# Designing a minibinder against a PaREP1 family protein

The target was a PaREP1 family protein from Thermoproteaceae.

Target sequence: MSSIPLKLSKPWKDTEEYRKGRLLEARYESELALKFLDAGLYRNAAGKAFQAWKALLAALAVNYSDELARRFKGIRGTRDGKRVSLTDFIIAFMPIGYMLAVAKVL

Starting binder: EEEFDEEDDIEDIEEELKLLRLFVKFSDDGHGSSSPVVKSFMRQYLSFLQAVLEAVREGSPERKEAIREALKQFLEKLEKL

Here is the predicted structure of the unmutated complex.
């Protein structure tokens, strides 16, 4: 049973470690999608493939923060009360509503 | 906020597929700076979603092999990053 550390590096602290962690996540989710597919659980497989794509996009985005900042401006609050730029928020969480716009920039 | 793996629905997958098709077309027209790497993964994910929709709607287990191949190709490309 593969385990990825619960704590990913923040993208602004160590961009390369964040990228590697998200790539590992994408691989893990893709392998889980294959297991669901083998079980005939097509909807679950699609959900895990989506999570793999989301993780991949986050991994690719972390080195494009300057380009993303030109497109996405503003501040977001996090659940723990901190405030981060919209760009940092997008890279760290990759919200579904931003995914296509992010891919367009990359 | 893991919407896709909590409440997957055939209609949600169809909407995602429609948006991905539009994005791929937009990127092929050269607008923006989408890299060939991003485009390649998006095309594979698009192919995967298409095959899943056909498998669910038609009840066709033959689509299972197409879905498996798409996932394996996605994984192989990930290994190279």
């Amino acid at each position: 049973m593969s385990s990825i550390p619960l704590k990913l590096s923040k993208p602004w602290k160590d961009t390369e470690e964040y990228r590697k962690g998200r790539l590992l996540e994408a691989r893990y989710e893709s392998e889980l999608a294959l297991k669901f597919l083998d079980a005939g659980l097509y909807r679950n497989a699609a959900g895990k493939a989506f999570q793999a794509w989301k993780a991949l996009l986050a991994a690719l985005a972390v080195n494009y923060s300057d380009e993303l900042a030109r497109r996405f401006k503003g501040i977001r609050g996090t659940r723990d009360g901190k405030r981060v730029s919209l760009t940092d928020f997008i890279i760290a969480f990759m919200p579904i509503g931003y995914m296509l716009a992010v891919a367009k920039v990359l | 906020e893991e919407e896709f793996d909590e409440e997957d629905d055939i209609e949600d997958i169809e909407e995602e597929l429609k948006l991905l098709r539009l994005f791929v077309k937009f990127s092929d027209d050269g607008h923006g700076s989408s890299s060939p790497v991003v485009k390649s993964f998006m095309r594979q994910y698009l192919s995967f979603l298409q095959a899943v929709l056909e498998a669910v709607r038609e009840g066709s287990p033959e689509r299972k092999e197409a879905i498996r191949e798409a996932l394996k190709q996605f994984l192989e490309k990930l290994e190279k990053l």

Every structure and binding outcome here came from computation, not experiment.

## The binder's loops and helical face

The first variant changed binder Glu7 to Tyr and Ser33 to Leu. Glu7 had no steady partner, while Ser33 hydrogen-bonded to the backbone of target Lys104 and Val105. The pair was a predicted winner and became the baseline. Tyr7 lay against target Ala46, Gly47 and Phe50, and Leu33 only grazed Ala103 and Lys104. Covering that nonpolar patch may have helped, though neither swap was tried alone.

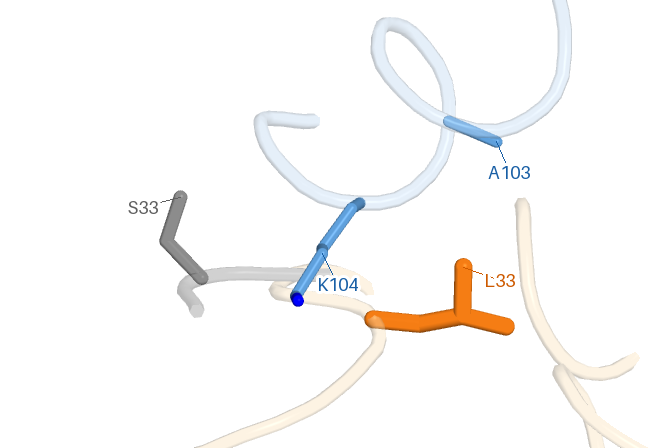
Ser33 to Leu near target Ala103 and Lys104, with the old side chain gray, the new one orange and target residues blue. Each close-up shows one of several predicted models, with close polar atoms joined by dashes; the discussion ignores those that don't recur across predictions.

Next came Asp8 to Glu, Val56 to Trp and Leu81 to Phe. Asp8 had brushed target Arg43, Val56 had rested on target Tyr42, and Leu81 had contacted target Arg19 and Leu23. The predicted outcome, against the baseline, was a large loss. No reliable complex emerged. The larger rings may have crowded the interface, but the cause could not be isolated.

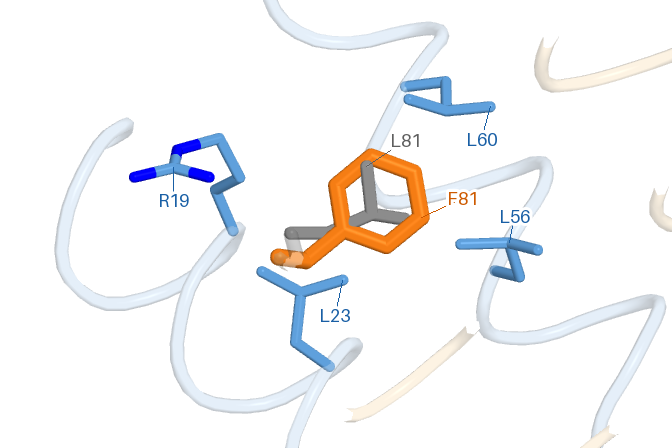
Leu81 to Phe, with target Arg19, Leu23, Leu56 and Leu60.

Leu75 to Lys altered a helix 3 residue that lay across target Arg27, Ser30, Glu31 and Leu34. Predicted binding moved sharply downward, and the binder could not be placed with confidence. Although mostly polar, these neighbors also offer hydrocarbon surface, which probably suited leucine better than a charge that is costly to bury.

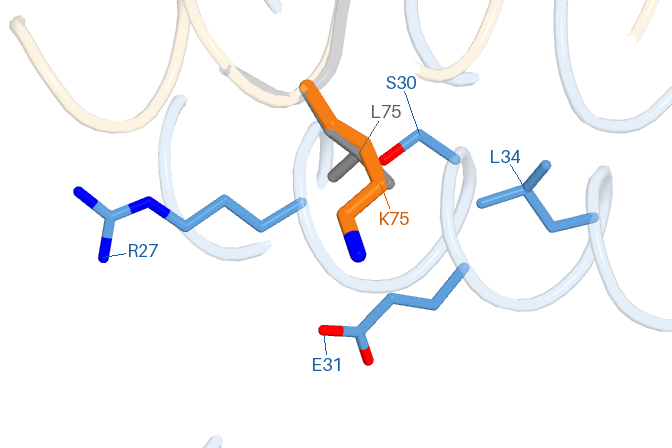
Leu75 to Lys, with target Arg27, Ser30, Glu31 and Leu34.

Phe41 to Tyr added a hydroxyl to a helix 2 ring nestled against target Trp53 and Leu56. With it in place, the modelled binder fell far short of the baseline and had no dependable pose. A buried hydroxyl needs room and a hydrogen-bond partner, and this greasy site probably lacked one or both.

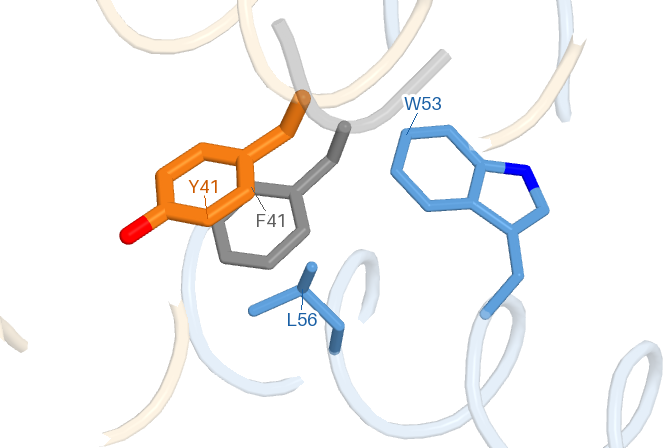
Phe41 to Tyr, with target Trp53 and Leu56.

Another variant combined Tyr7 to Trp, Phe23 to Leu and Met42 to Phe. Tyr7 had covered target Ala46, Gly47 and Phe50; Phe23 had met target Leu100, Ala103 and Lys104; and Met42 had touched target Trp53. As a result of these swaps, predicted affinity decreased. Trp7 kept the same partners, Leu23 lost Ala103, and Phe42 gained it. Elsewhere, binder Val38 left target Leu106, and binder Val52 and Ile67 left target Tyr42, suggesting that the binder sat less snugly.

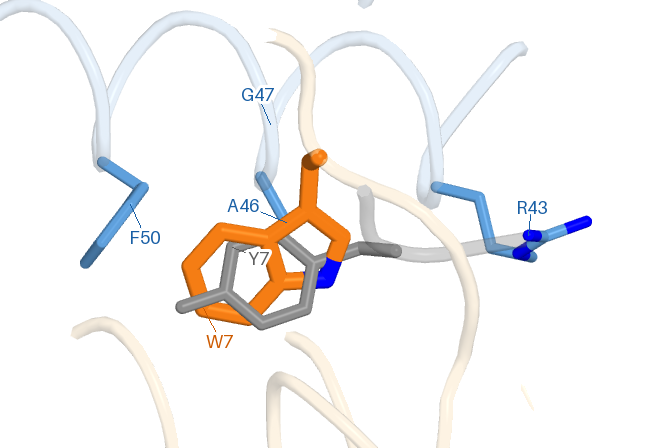
Tyr7 to Trp, with target Arg43, Ala46, Gly47 and Phe50.

## The amino-terminal loop and the rim

Glu6 to Pro, Asp8 to Met and Phe23 to Ile followed. The acidic residues had only skimmed target Gln51 and Arg43, respectively, and Phe23 still lay against target Leu100, Ala103 and Lys104. Relative to the baseline, predicted binding improved, and all three swaps were kept. Pro6 settled on target Gly47 and Lys48. Met8 covered target Ala46, Gly47 and Phe50 and formed a backbone hydrogen bond with Arg43. Ile23 retained Leu100 and Lys104, as leucine had, so the stiffer, less polar loop was the more plausible source of the gain.

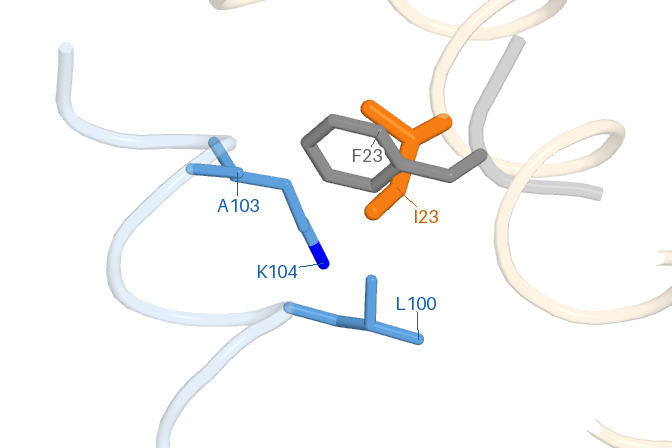
Phe23 to Ile, with target Leu100, Ala103 and Lys104.

The next variant carried Glu1 to Tyr, Ser35 to Met and Leu81 to Tyr. Glu1 had grazed target Arg79, Ser35 had shared a backbone hydrogen bond with target Leu106, and Leu81 had touched target Leu23. This set was a predicted loser. Tyr1 found no steady partner, Met35 kept the bond while packing against target Tyr64 and Leu106, and Tyr81 added target Leu60. Binder Phe4 left target Gln51, but the contacts did not clearly explain the decline.

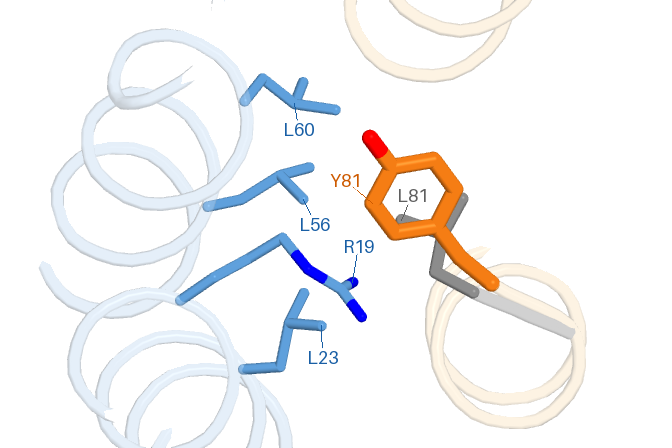
Leu81 to Tyr, with target Arg19, Leu23, Leu56 and Leu60.

Phe26 to Tyr was paired with Lys64 to Arg. Phe26 had leaned on target Lys104, while Lys64 had lain against target Leu37 and Asp38, hydrogen-bonding to the latter's backbone. The computed outcome was a wash, and the baseline stayed. Tyr26 kept Lys104, and Arg64 traded Asp38 for target Tyr42. Both swaps preserved the general chemistry, which may explain the tolerance.

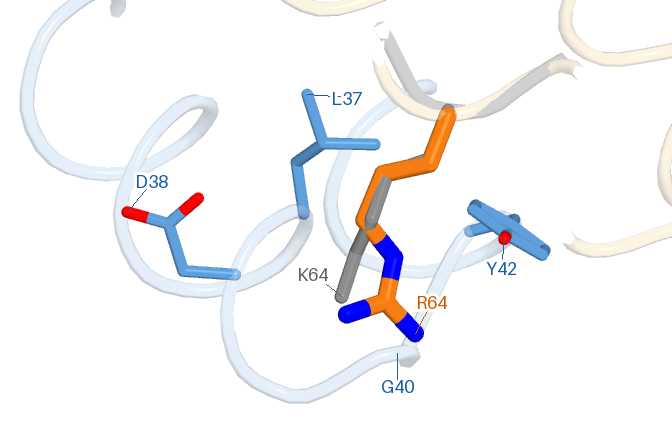
Lys64 to Arg, with target Leu37, Asp38, Gly40 and Tyr42.

Asp9 to Asn removed a charge from a loop residue at the fringe of target Arg43. Predicted binding moved in neither direction, and the swap was set aside. Asn9 made the same glancing contact, suggesting that the charge had contributed little.

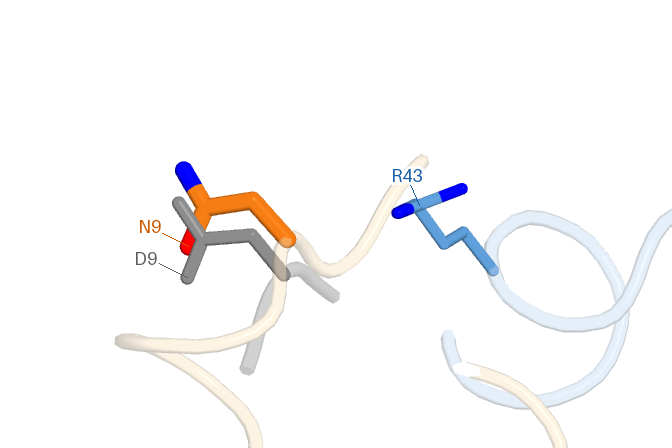
Asp9 to Asn, with target Arg43.

Asp9 to Asn then returned alongside Phe26 to Glu, at the positions beside target Arg43 and Lys104, respectively. With both in place, the binder was predicted to outbind the baseline and replaced it. Glu26 touched Lys104 only lightly, while binder Ser34 and Ser35 gained hydrogen bonds to the target backbone at Ala103 and Leu106. Since Asn9 alone had been neutral, Glu26 was the likely contributor, perhaps through attraction to the lysine's positive charge.

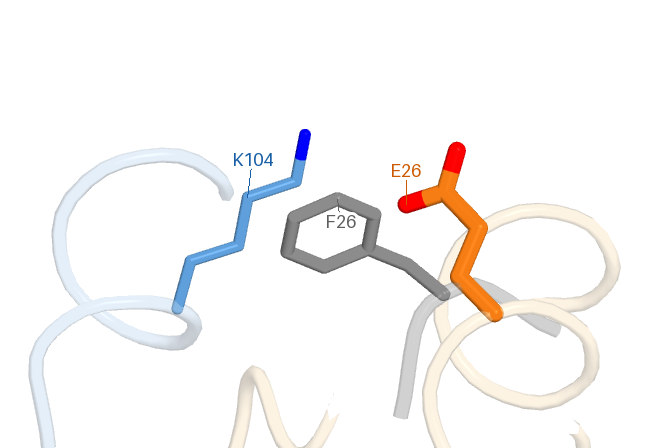
Phe26 to Glu, with target Lys104.

## Around target Tyr42 and Arg43

Pro61 to Asp changed a helix 3 residue that had no steady target contact. Predicted affinity increased as a result, and the swap joined the baseline. Asp61 hydrogen-bonded to target Tyr42. A carboxylate is a good acceptor for a tyrosine hydroxyl, and this bond apparently outweighed the packing lost between binder Lys64 and target Asp38, and between binder Leu75 and target Leu34.

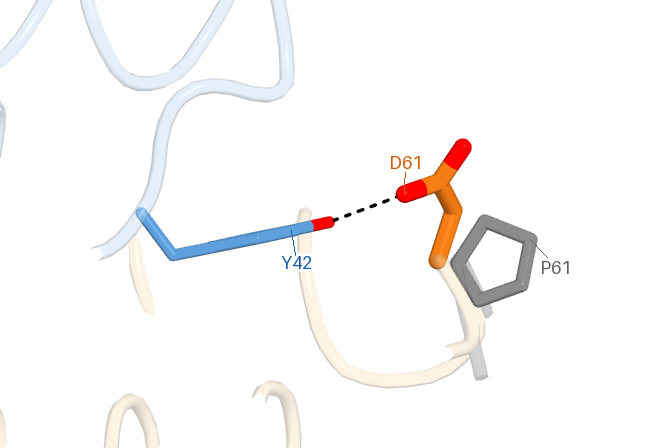
Pro61 to Asp, with target Tyr42.

Val56 to Ala trimmed a helix 2 side chain that by then rested on target Arg43. Relative to the baseline, predicted binding deteriorated greatly. Ala56 made no steady contact, and binder Ser34 lost its hydrogen bond to target Ala103. Alanine was probably too short to fill the space. The earlier variant containing Trp56 gave no reason to think that much more bulk would help.

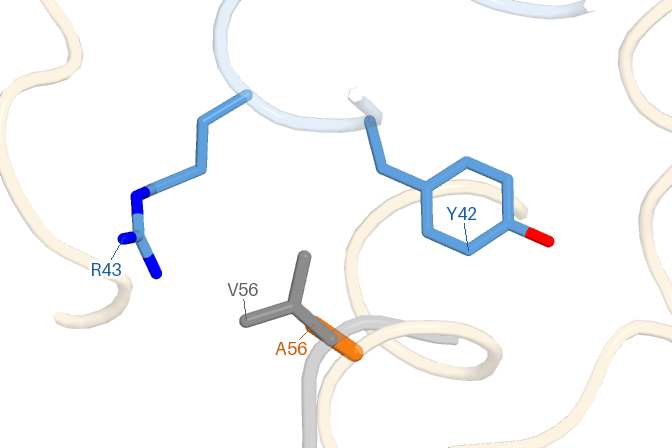
Val56 to Ala, with target Tyr42 and Arg43.

## The periphery and the central helices

Glu2 to Phe, Leu22 to Ala and Leu46 to Ile all altered binder positions without steady target partners. The trio was a predicted winner and was carried forward. None of the new residues engaged the target steadily either, and binder Tyr45 lost contact with target Phe50. The contacts left this gain unexplained.

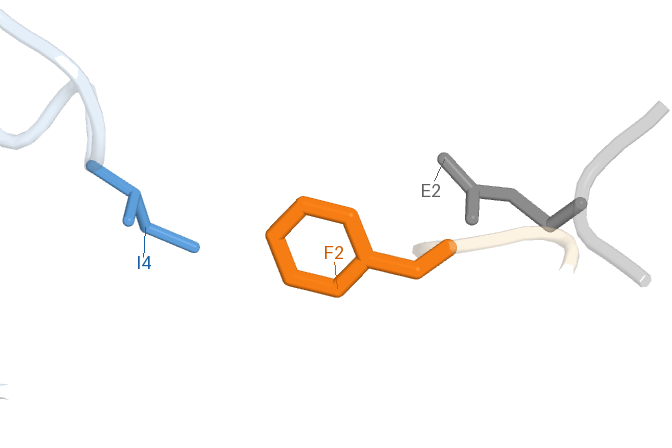
Glu2 to Phe, with target Ile4.

Phe48 to Val shrank a helix 2 residue that had covered target Ala45, Ala46 and Ala49. The predicted outcome was a gain, giving a new baseline. Val48 only brushed Ala49, but the amino-terminal loop rearranged. Binder Pro6 reached target Phe50 and binder Tyr7 lay on Ala46 and Phe50, while Tyr7 lost target Arg43 and Met8 lost both Ala46 and its backbone pairing with Arg43. Removing the ring may have let the loop fit this patch better.

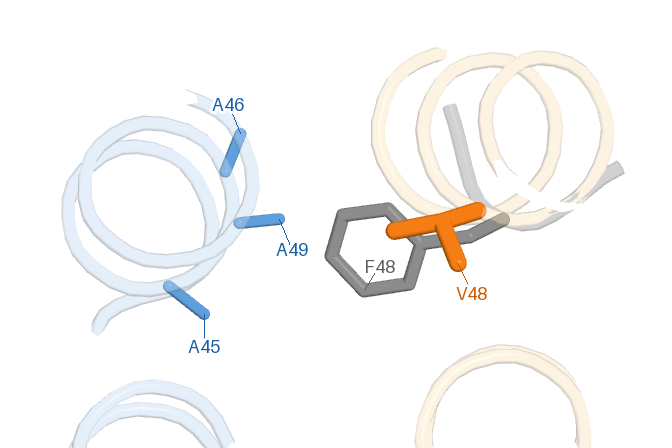
Phe48 to Val, with target Ala45, Ala46 and Ala49.

Met42 to Trp, Lys64 to Leu and Leu71 to Tyr came together. Met42 had touched target Trp53, Lys64 had engaged target Leu37 and Asp38, and Leu71 had sat against target Ala33 and Leu34. Predicted binding turned steeply downward, with no credible docked arrangement. Crowding by the rings or loss of the lysine's hydrogen bond could each have been responsible.

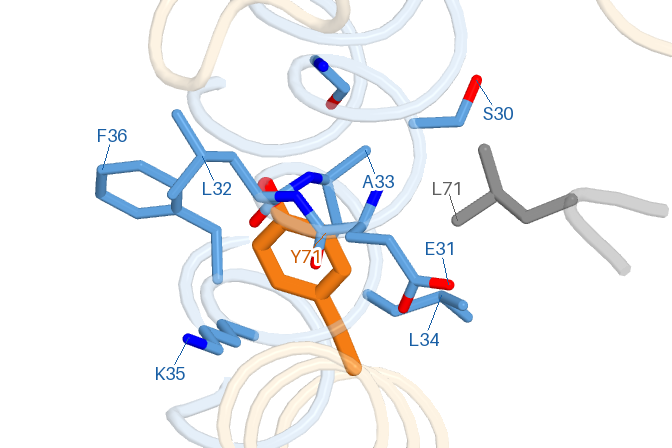
Leu71 to Tyr laid onto the earlier pose, with the target stretch from Glu29 to Phe36.

A further variant made the swaps Ser34 to Tyr, Leu71 to Trp and Leu78 to Met. Ser34 had hydrogen-bonded to the backbone of target Leu106, Leu71 had met target Ala33 and Leu34, and Leu78 had met target Ala26 and Leu56. With these in place, the binder was predicted to underperform the baseline. Tyr34 bonded to Leu106 through its backbone, and Met78 added target Arg27. Trp71 additionally reached target Ser30, Ala49 and Ala52, hydrogen-bonding to the Ser30 backbone. However, the loop contacts gained with Val48 reverted, so the extra bulk may have shifted the binder.

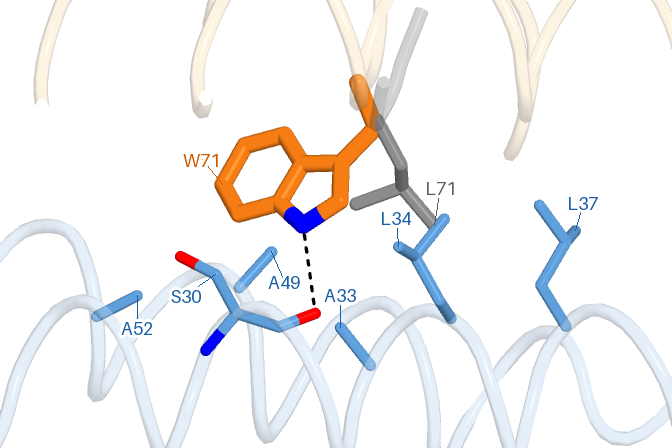
Leu71 to Trp, with target Ser30, Ala33, Leu34, Leu37, Ala49 and Ala52.

## What the target wants

The best design was the baseline established by Phe48 to Val. Its interface was modelled with confidence, and its predicted binding far exceeded that of the starting binder.

Final binder: EFEFDPYMNIEDIEEELKLLRAIVKESDDGHGLSSPVVKSFMRQYISVLQAVLEAVREGSDERKEAIREALKQFLEKLEKL

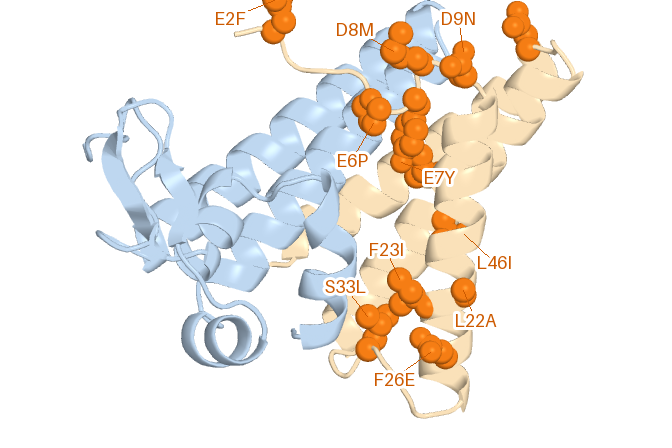
The final complex, with the target pale blue, the binder pale orange and side chains that differ from the start as orange spheres.

The predictions favored a closely fitted nonpolar core. Binder Phe41, Met42 and Tyr45 covered the target surface around Trp53 and Leu56, while binder Leu71, Leu75, Leu78 and Leu81 followed the target helix from Leu34 back to Leu23. Single swaps supported phenylalanine at binder position 41, leucine at 75 and valine at both 48 and 56. Around target Phe50, the favored loop carried nonpolar and aromatic residues, Pro6 and Tyr7, followed by Met8.

At the edges, the predictions favored matched polar partners. In the final model, binder Asp61 hydrogen-bonded to target Tyr42, and binder Glu26 and Arg68 formed salt bridges with target Lys104 and Asp38, respectively.

They disfavored a hydroxyl at binder position 41, lysine at 75 and trimming 56 to alanine. Variants with aromatic rings at 42, 71 or 81 also fared worse, although those swaps always came with others. Additional contacts alone did not ensure better predicted binding.